Side-chain swaps in a minibinder against a Microlunatus polyketide cyclase

A glycine following two consecutive prolines was the most distinctive residue of the site, lying in a loop beside several β-strands. The target was a Microlunatus protein, or one domain of it, of the polyketide cyclase / dehydrase and lipid transport family, and the binder was a largely helical chain of 63 residues. All structures and binding effects described here were computed, not measured in a laboratory.

Target: MLLVTASVRADATAAAAWRAVIDWPGQARWIPLTMVRVRTGHATGLGVRVEAFSGLRVGPLRFGLLDRFVVAGWREPDADGGPGEVEVLHLGPGFTGVGTIQVLSVPGGSIIAVTESFLPPGGAVVAPLVRPLLPLLRAGLSFSLRRLARLLSRELA

Starting binder: MLRNFSQFSLELFEVLIEIAEEELEEYESDPDAKSPPGKGVIVSLKELIEILKEYYDRKKAAA

This is the structural model for those sequences.
């Protein structure tokens, strides 16, 4: 499997960062070119199913990545600063794998960390073709996390 | 303090495998499963299931 990790420090508390992370439709505010909808009747906890599309619409054509995922692990941050954690299973069609988002309390704020372990369409045979792009994918993930940190800072002010 | 597969509980692996297998059945029954893009998704999902089962089996044997 291919592995991508990134993190960012935010001035917001772990609780505030957690609320932003689990606001699935709100991901559109910090992930570029992305639309997100919740497919289930509930939006928090285990079994939440989410559909995200990231990409461009050019006339009748759509170029992007469709990501359907389900929440398979859920731990809310403790009032005493214990970490929050959500695990998701990516079901495709854009890619398949397991993602983890952690929110950790630190002095003066929080750290938001993302780990993605995934396969492209075609699986392990195709993965070597994608591996040279991992630095670009990490940079894109880091950019999105920095946007999230800025959004959280603006909400504090 | 990033999480990896070796830290997942047996119960988490069981949930992930079950959900992935249900989704695989849906993909395989879709008429688009025969298309090149659909076949690629099915391959990647099958391989994910195999990886999850390998980690589950190793963790179960160590318990």
């Amino acid at each position: 499997m291919l592995l991508v990790t990134a993190s960012v420090r935010a001035d917001a508390t772990a609780a505030a960062a957690w609320r932003a992370v689990i606001d699935w439709p709100g991901q559109a505010r910090w992930i570029p070119l992305t639309m997100v909808r919740v497919r289930t009747g509930h939006a928090t906890g285990l079994g939440v199913r989410v559909e995200a599309f990231s990409g461009l619409r050019v006339g009748p054509l759509r170029f992007g990545l469709l990501d359907r995922f389900v929440v398979a692990g859920w731990r809310e941050p403790d009032a005493d600063g214990g970490p929050g954690e959500v695990e998701v299973l990516h079901l495709g069609p854009g890619f398949t794998g397991v993602g983890t988002i952690q929110v950790l309390s630190v002095p003066g704020g929080s750290i938001i960390a993302v780990t993605e372990s995934f396969l492209p369409p075609g699986g392990a045979v195709v993965a070597p073709l994608v591996r040279p792009l991992l630095p670009l994918l990490r940079a894109g993930l880091s950019f999105s996390l920095r946007r999230l940190a800025r959004l959280l800072s603006r909400e504090l002010a | 303090m990033l999480r990896n597969f070796s830290q997942f509980s047996l119960e988490l692996f069981e949930v992930l495998i079950e959900i992935a297998e249900e989704e695989l059945e849906e993909y395989e029954s879709d008429p688009d499963a025969k298309s090149p893009p659909g076949k690629g998704v099915i391959v990647s999902l099958k391989e994910l299931i195999e990886i999850l089962k390998e980690y589950y089996d190793r963790k179960k044997a160590a318990a």

Each mutant was made from, and compared with, the best design so far, termed the parent. A swap always refers to the binder.

1. Per the model, S44L+E47W+L52S probably impaired recognition severely, and no reliable complex emerged. In the parent's third helix, Ser44 had hydrogen-bonded to target Thr96 and Glu47 to the backbone of target Ala124, while Leu52 only grazed the target. Losing polar groups to bulky side chains may have mattered, but no swap was isolated.

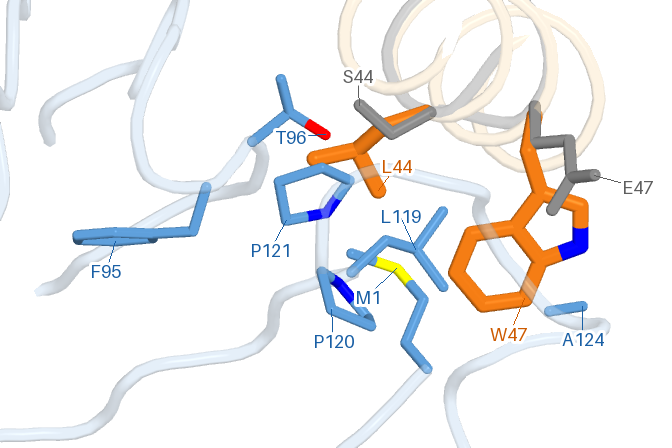
S44L and E47W laid onto the parent's pose near target Thr96 and Ala124, with old side chains gray, new ones orange and target residues blue. Each close-up shows one of several predicted models, with close polar atoms joined by dashes; some don't hold up in repeat predictions, and the text doesn't count them.

2. A20R seemed to hurt predicted binding greatly, leaving the pose uncertain. Ala20, in the second helix, had lightly touched target Leu89 and Leu91. A charged group was presumably ill suited to these hydrophobic neighbours.

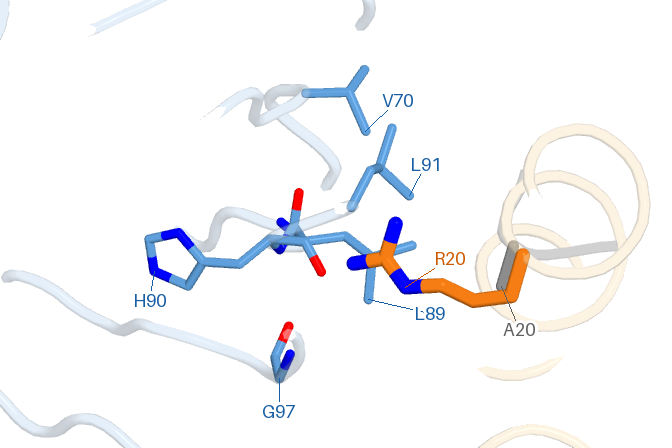
A20R laid onto the parent's pose beside target Leu89 and Leu91.

3. In the R3N+G40H+L45S mutant, predicted recognition was far poorer, with no dependable placement. The parent's Arg3 had formed salt bridges with target Glu85 and Glu87, Gly40 had a backbone hydrogen bond with target Gly122, and Leu45 had rested on target Thr96. Any of the swaps could have been responsible.

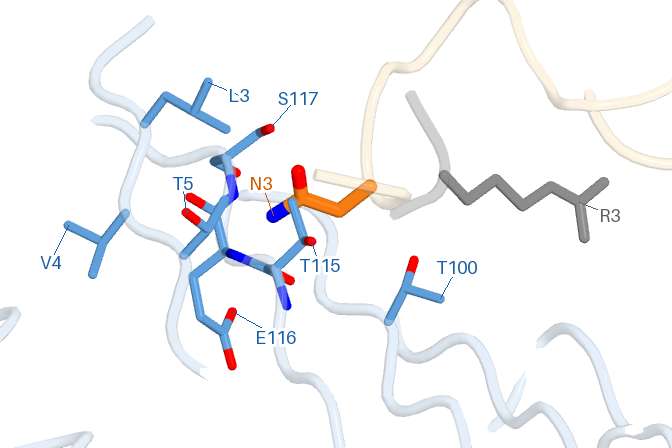
R3N laid onto the parent's pose near target Leu3, Thr115 and Ser117.

4. The modelled grip of the F8L mutant neither tightened nor loosened, so the parent stayed. Phe8, in a loop, had lain against target Val98, whereas leucine only skimmed it and target Glu87 and Thr100. The ring appeared dispensable here.

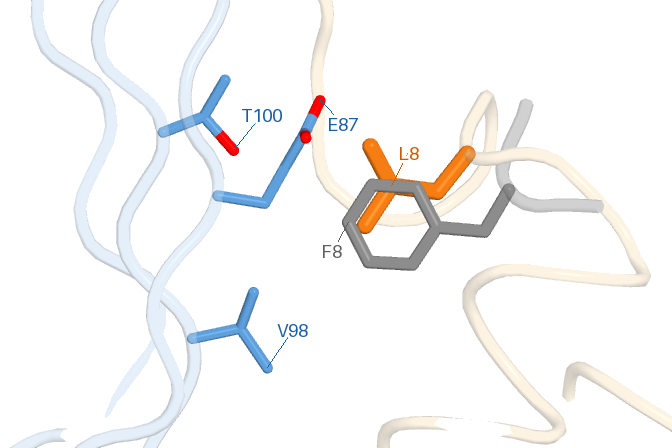
F8L with target Glu87, Val98 and Thr100.

5. With L48M, the binder was expected to bind worse. Methionine kept the leucine's contacts with target Met1, Thr96 and Gly97 and added Leu89, but binder Leu2, Phe5 and Phe8 each lost a contact. The branched leucine may have seated the third helix better.

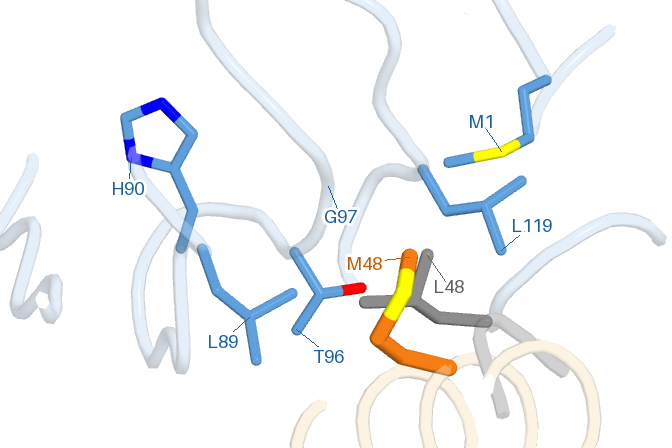
L48M among target Met1, Leu89, Thr96 and Gly97.

6. The verdict on L16E was much poorer predicted binding, without a credible pose. Leu16, in the second helix, had covered target Ala72 and Leu89. Burying a carboxylate against these nonpolar strand residues would probably be costly.

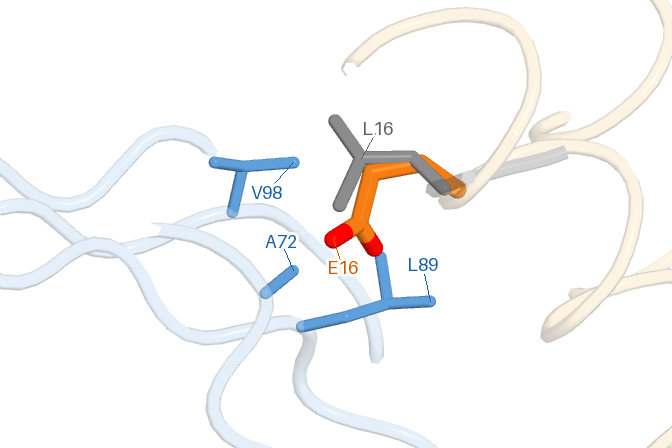
L16E laid onto the parent's pose at target Ala72, Leu89 and Val98.

7. According to the model, L2D probably enhanced recognition, and this mutant became the parent. Leu2, in the N-terminal loop, had touched target Thr5 and Ala113, whereas aspartate found no lasting partner. Binder Ser44 also lost a backbone hydrogen bond to target Thr96, so the contacts did not explain the gain.

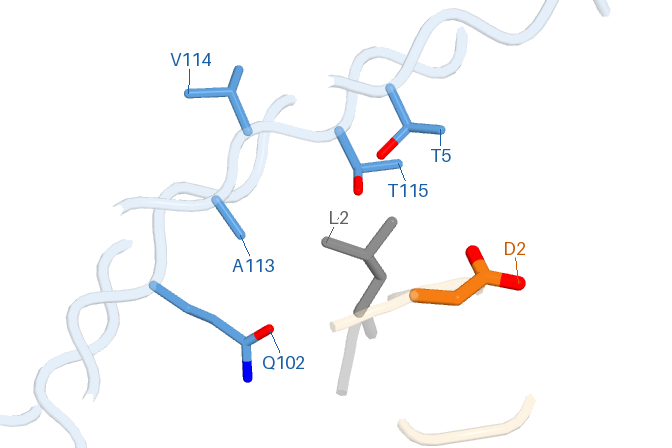
L2D near target Thr5 and Ala113.

8. V43F seemed not to matter for predicted binding and was not kept. Both side chains lay against target Gly122. The pose shifted, trading some contacts for others, so the larger ring was apparently accommodated without benefit.

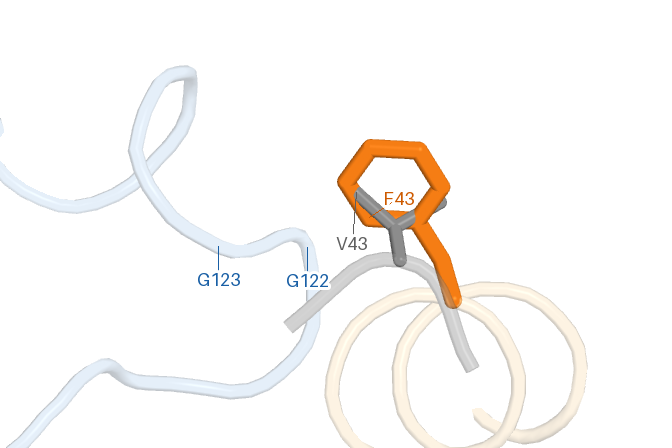
V43F beside target Gly122 and Gly123.

9. In the F5L mutant, computed recognition was poorer. Phe5, in the first helix, had spanned target Met1, Val98 and Ser117, but leucine merely brushed Val98. The pose moved and binder Phe8 and Leu12 lost contacts, suggesting that leucine reached too little of the surface in this parent.

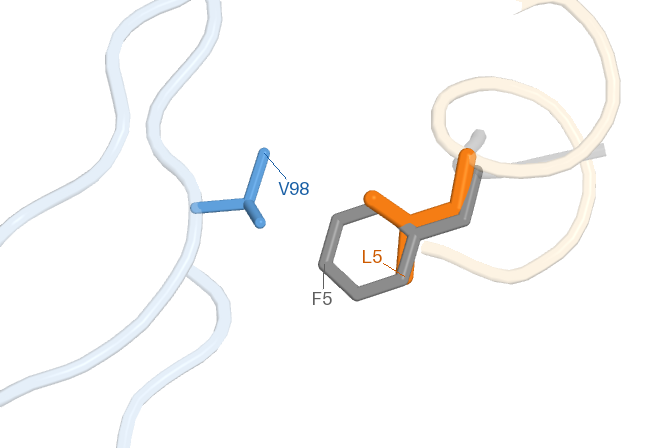
F5L near target Val98, with the parent laid onto the new pose.

10. The predicted grip of the L16M mutant tightened, making it the new parent. Methionine kept target Leu89 and Val98 but gave up Ala72. Binder Ile19 gained target Leu91, Glu23 moved its salt bridge from target Arg49 to Arg68, and binder Tyr27 hydrogen-bonded to that same arginine. A flexible side chain that, unlike glutamate, remained nonpolar may have let the helix settle better.

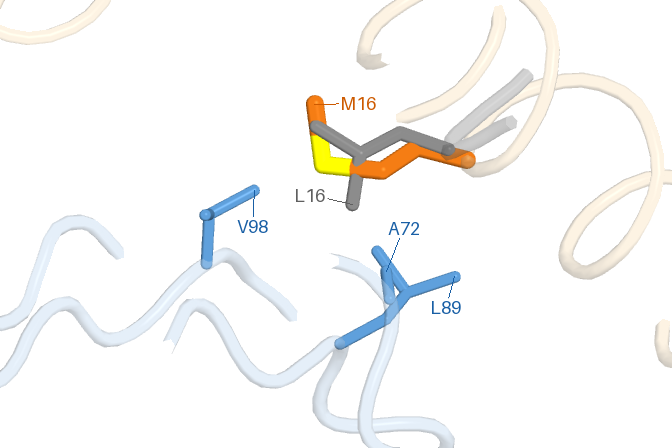
L16M with target Ala72, Leu89 and Val98.

11. With A20M, the binder was expected to bind equally well, and the parent was retained. Methionine met target Leu89 more fully than alanine had, and binder Ser44 gained hydrogen bonds to the target's glycine loop, but binder Tyr27 lost its bonds to the target. This tolerance suggested that arginine's charge, more than its length, had been the difficulty.

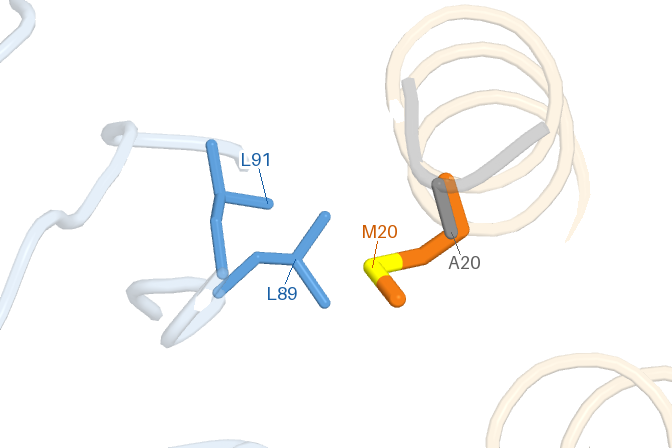
A20M beside target Leu89 and Leu91.

12. The verdict on F5M was no change in predicted binding, and it was set aside. Of the phenylalanine's three partners, methionine kept only target Val98, while binder Met16 gained target Ala72. An aromatic ring was apparently not essential.

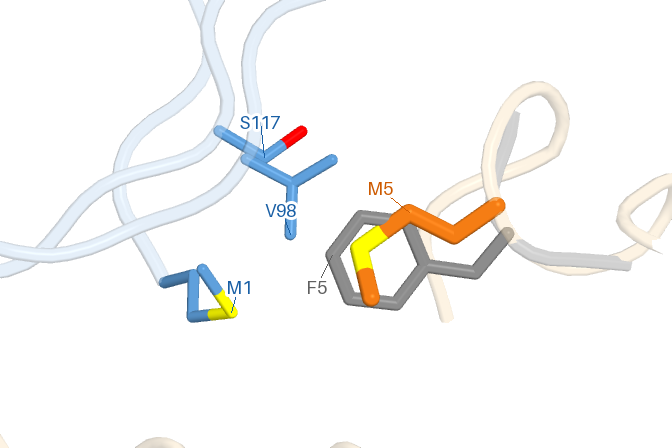
F5M with target Met1, Val98 and Ser117.

13. Per the model, F5W probably left recognition intact, and the parent stood. Tryptophan covered the same target Met1, Val98 and Ser117 as phenylalanine, so its extra bulk found no new partner.

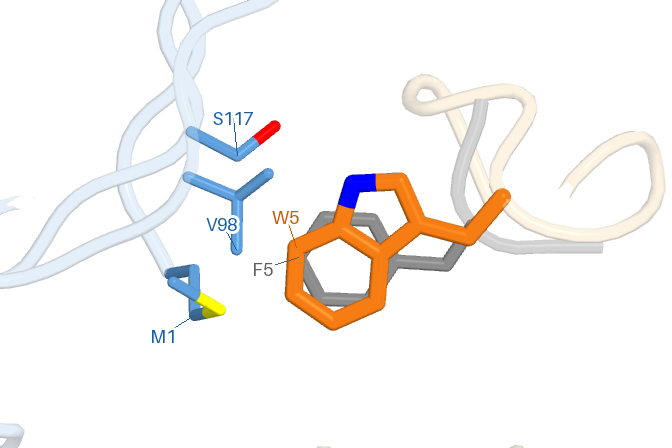
F5W with target Met1, Val98 and Ser117.

14. F5L+I19E+E25A appeared to make no difference to predicted binding and was not adopted. Leu5 touched only target Met1, and position 25 stayed off the interface. Glu19 lost the isoleucine's contacts with target Leu89 and Leu91 but kept Val70 and formed a salt bridge with Arg49. That pairing may have offset the losses, or Leu5 may have cost less alongside binder Met16.

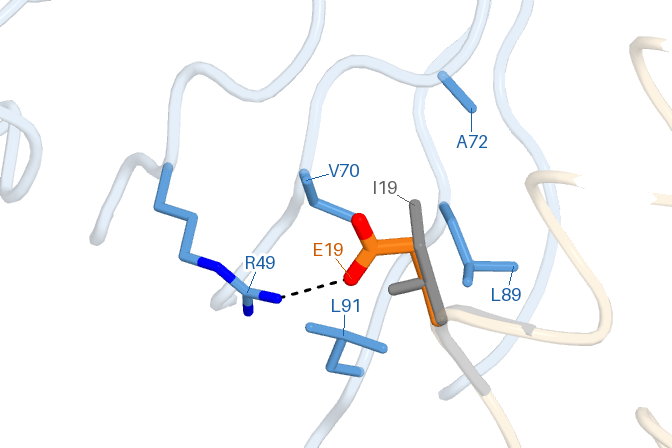
I19E with target Arg49, Val70, Leu89 and Leu91.

15. In the L12F+M16L+E47K mutant, modelled recognition was far poorer, and no trustworthy pose was found. The swaps enlarged Leu12, which had sat on target Ala72 and Glu87, undid the favourable Met16, and reversed the charge of a residue bonded to the backbone of target Ala124. This mutant could not separate their effects.

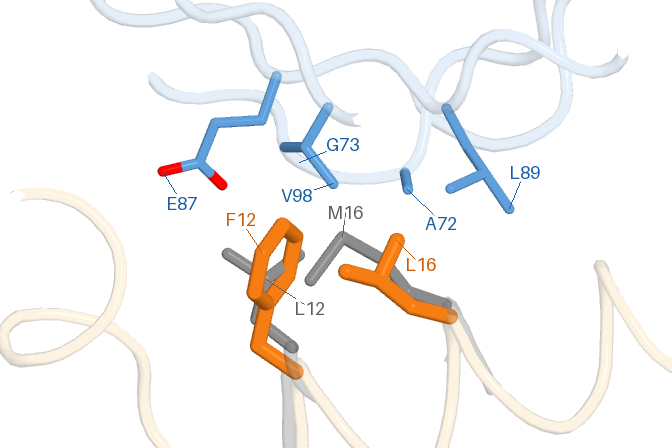
L12F and M16L near target Ala72, Glu87, Leu89 and Val98.

16. The computed grip of the single L12F mutant loosened sharply. Phenylalanine still touched target Ala72 and Glu87, but binder Phe5 lost target Met1 and Ser117, and binder Phe8 lost target Val98. The ring may have pried the N-terminal segment away, and this swap could alone have accounted for the preceding result.

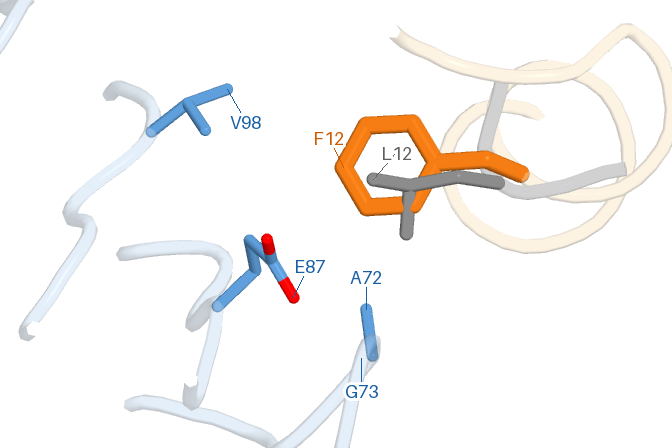
L12F with target Ala72, Gly73 and Glu87.

17. With R3P+P37L+Y55E, the binder was expected to bind better, and all three swaps were carried forward. None of the replaced residues had held a steady contact in this parent. Pro3 now lay against target Leu3 and Thr115, Leu37 met target Pro121, and Glu55 remained free. Binder Asp2 and Asn4 gained hydrogen bonds to target Ser117 and the Val98 backbone, respectively, although binder Tyr27 lost its own. The new nonpolar contacts plausibly helped, but no single swap could be credited.

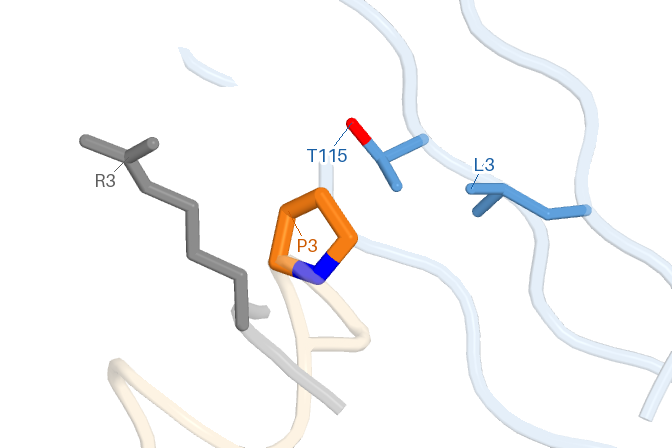
R3P against target Leu3 and Thr115.

18. The verdict on N4L+D30A+V41T was poorer predicted binding. Binder Asn4 had hydrogen-bonded to the backbones of target Val98 and Thr115 and to Thr100 and Ser117, whereas leucine offered only packing. Thr41 kept the valine's contact with target Pro93, and position 30 touched nothing steadily. The lost bonds were the likeliest cause, though N4L was not tested alone.

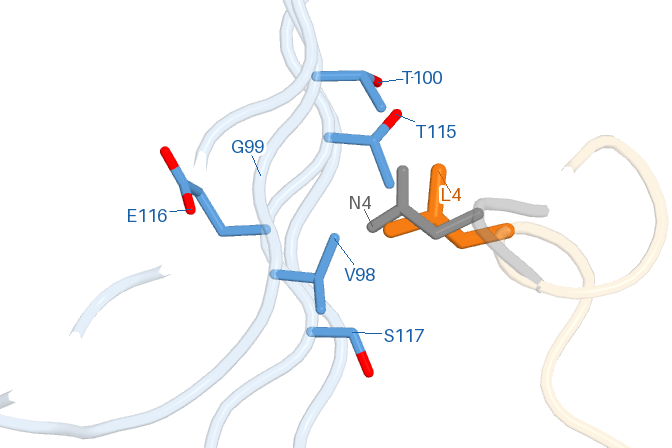
N4L among target Val98, Thr100, Thr115 and Ser117.

19. According to the model, I19V+L45I+E47I probably impaired recognition. Val19 retained target Val70 and Leu89, but Ile45 only grazed target Leu91 and Thr96, where leucine had sat firmly. Ile47 kept target Gly123 and added Leu119 but lost the bond to Ala124, and binder Ser44 lost its hydrogen bond to target Thr96. Looser seating of the third helix was a plausible shared cause.

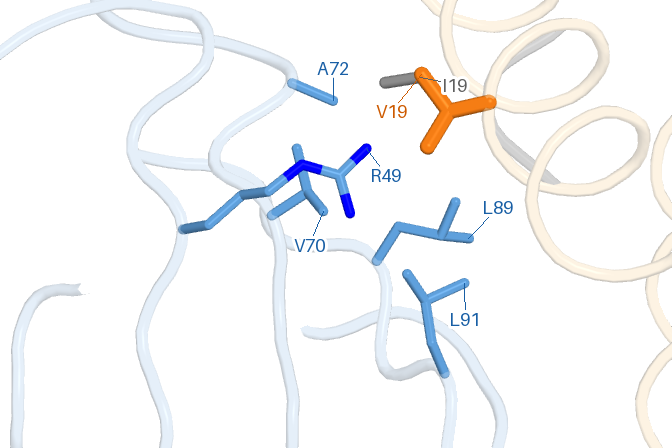
I19V with target Val70 and Leu89.

The best design was mutant 17, which carried L2D+R3P+L16M+P37L+Y55E. It was predicted to bind far better than the starting binder, with a confidently modelled interface.

Final binder: MDPNFSQFSLELFEVMIEIAEEELEEYESDPDAKSPLGKGVIVSLKELIEILKEEYDRKKAAA

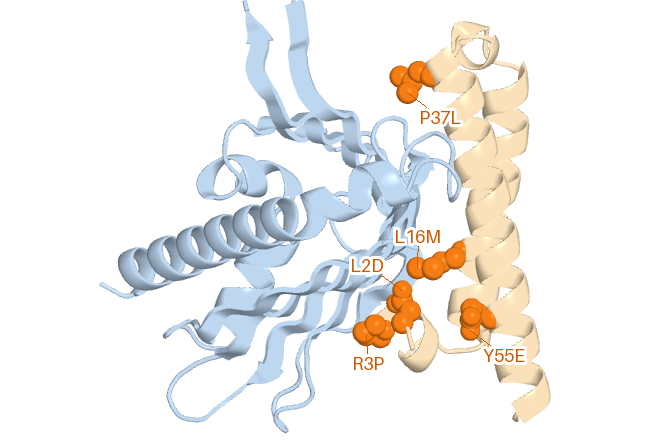
The final complex, with the target pale blue, the binder pale orange and side chains that differ from the start as orange spheres.

Overall, the predictions favoured a nonpolar helical face over target Val70, Ala72, Leu89 and Val98, supplied by binder Leu12, Met16 and Ile19, with Glu23 pairing with target Arg68. They favoured leucine over phenylalanine at position 12, methionine at 16, and no charge at 16 or 20. Glutamate at 19, within reach of target Arg49, was tolerated in one combination.

Near the binder's N terminus, the model preferred Asp2 and accepted phenylalanine, tryptophan or methionine at position 5, whereas leucine alone was worse. Pro3, Leu37 and a hydrogen-bonding Asn4 were supported only by combined swaps. In the third helix, Gly40, Ser44 and Glu47 bonded to target Gly122, Thr96 and Ala124, respectively, while Leu45 and Leu48 covered target Thr96. Every mutant altering these five binder residues was predicted to bind worse, although only position 48 was tested alone. Added bulk at positions 5, 20 and 43 brought no predicted gain.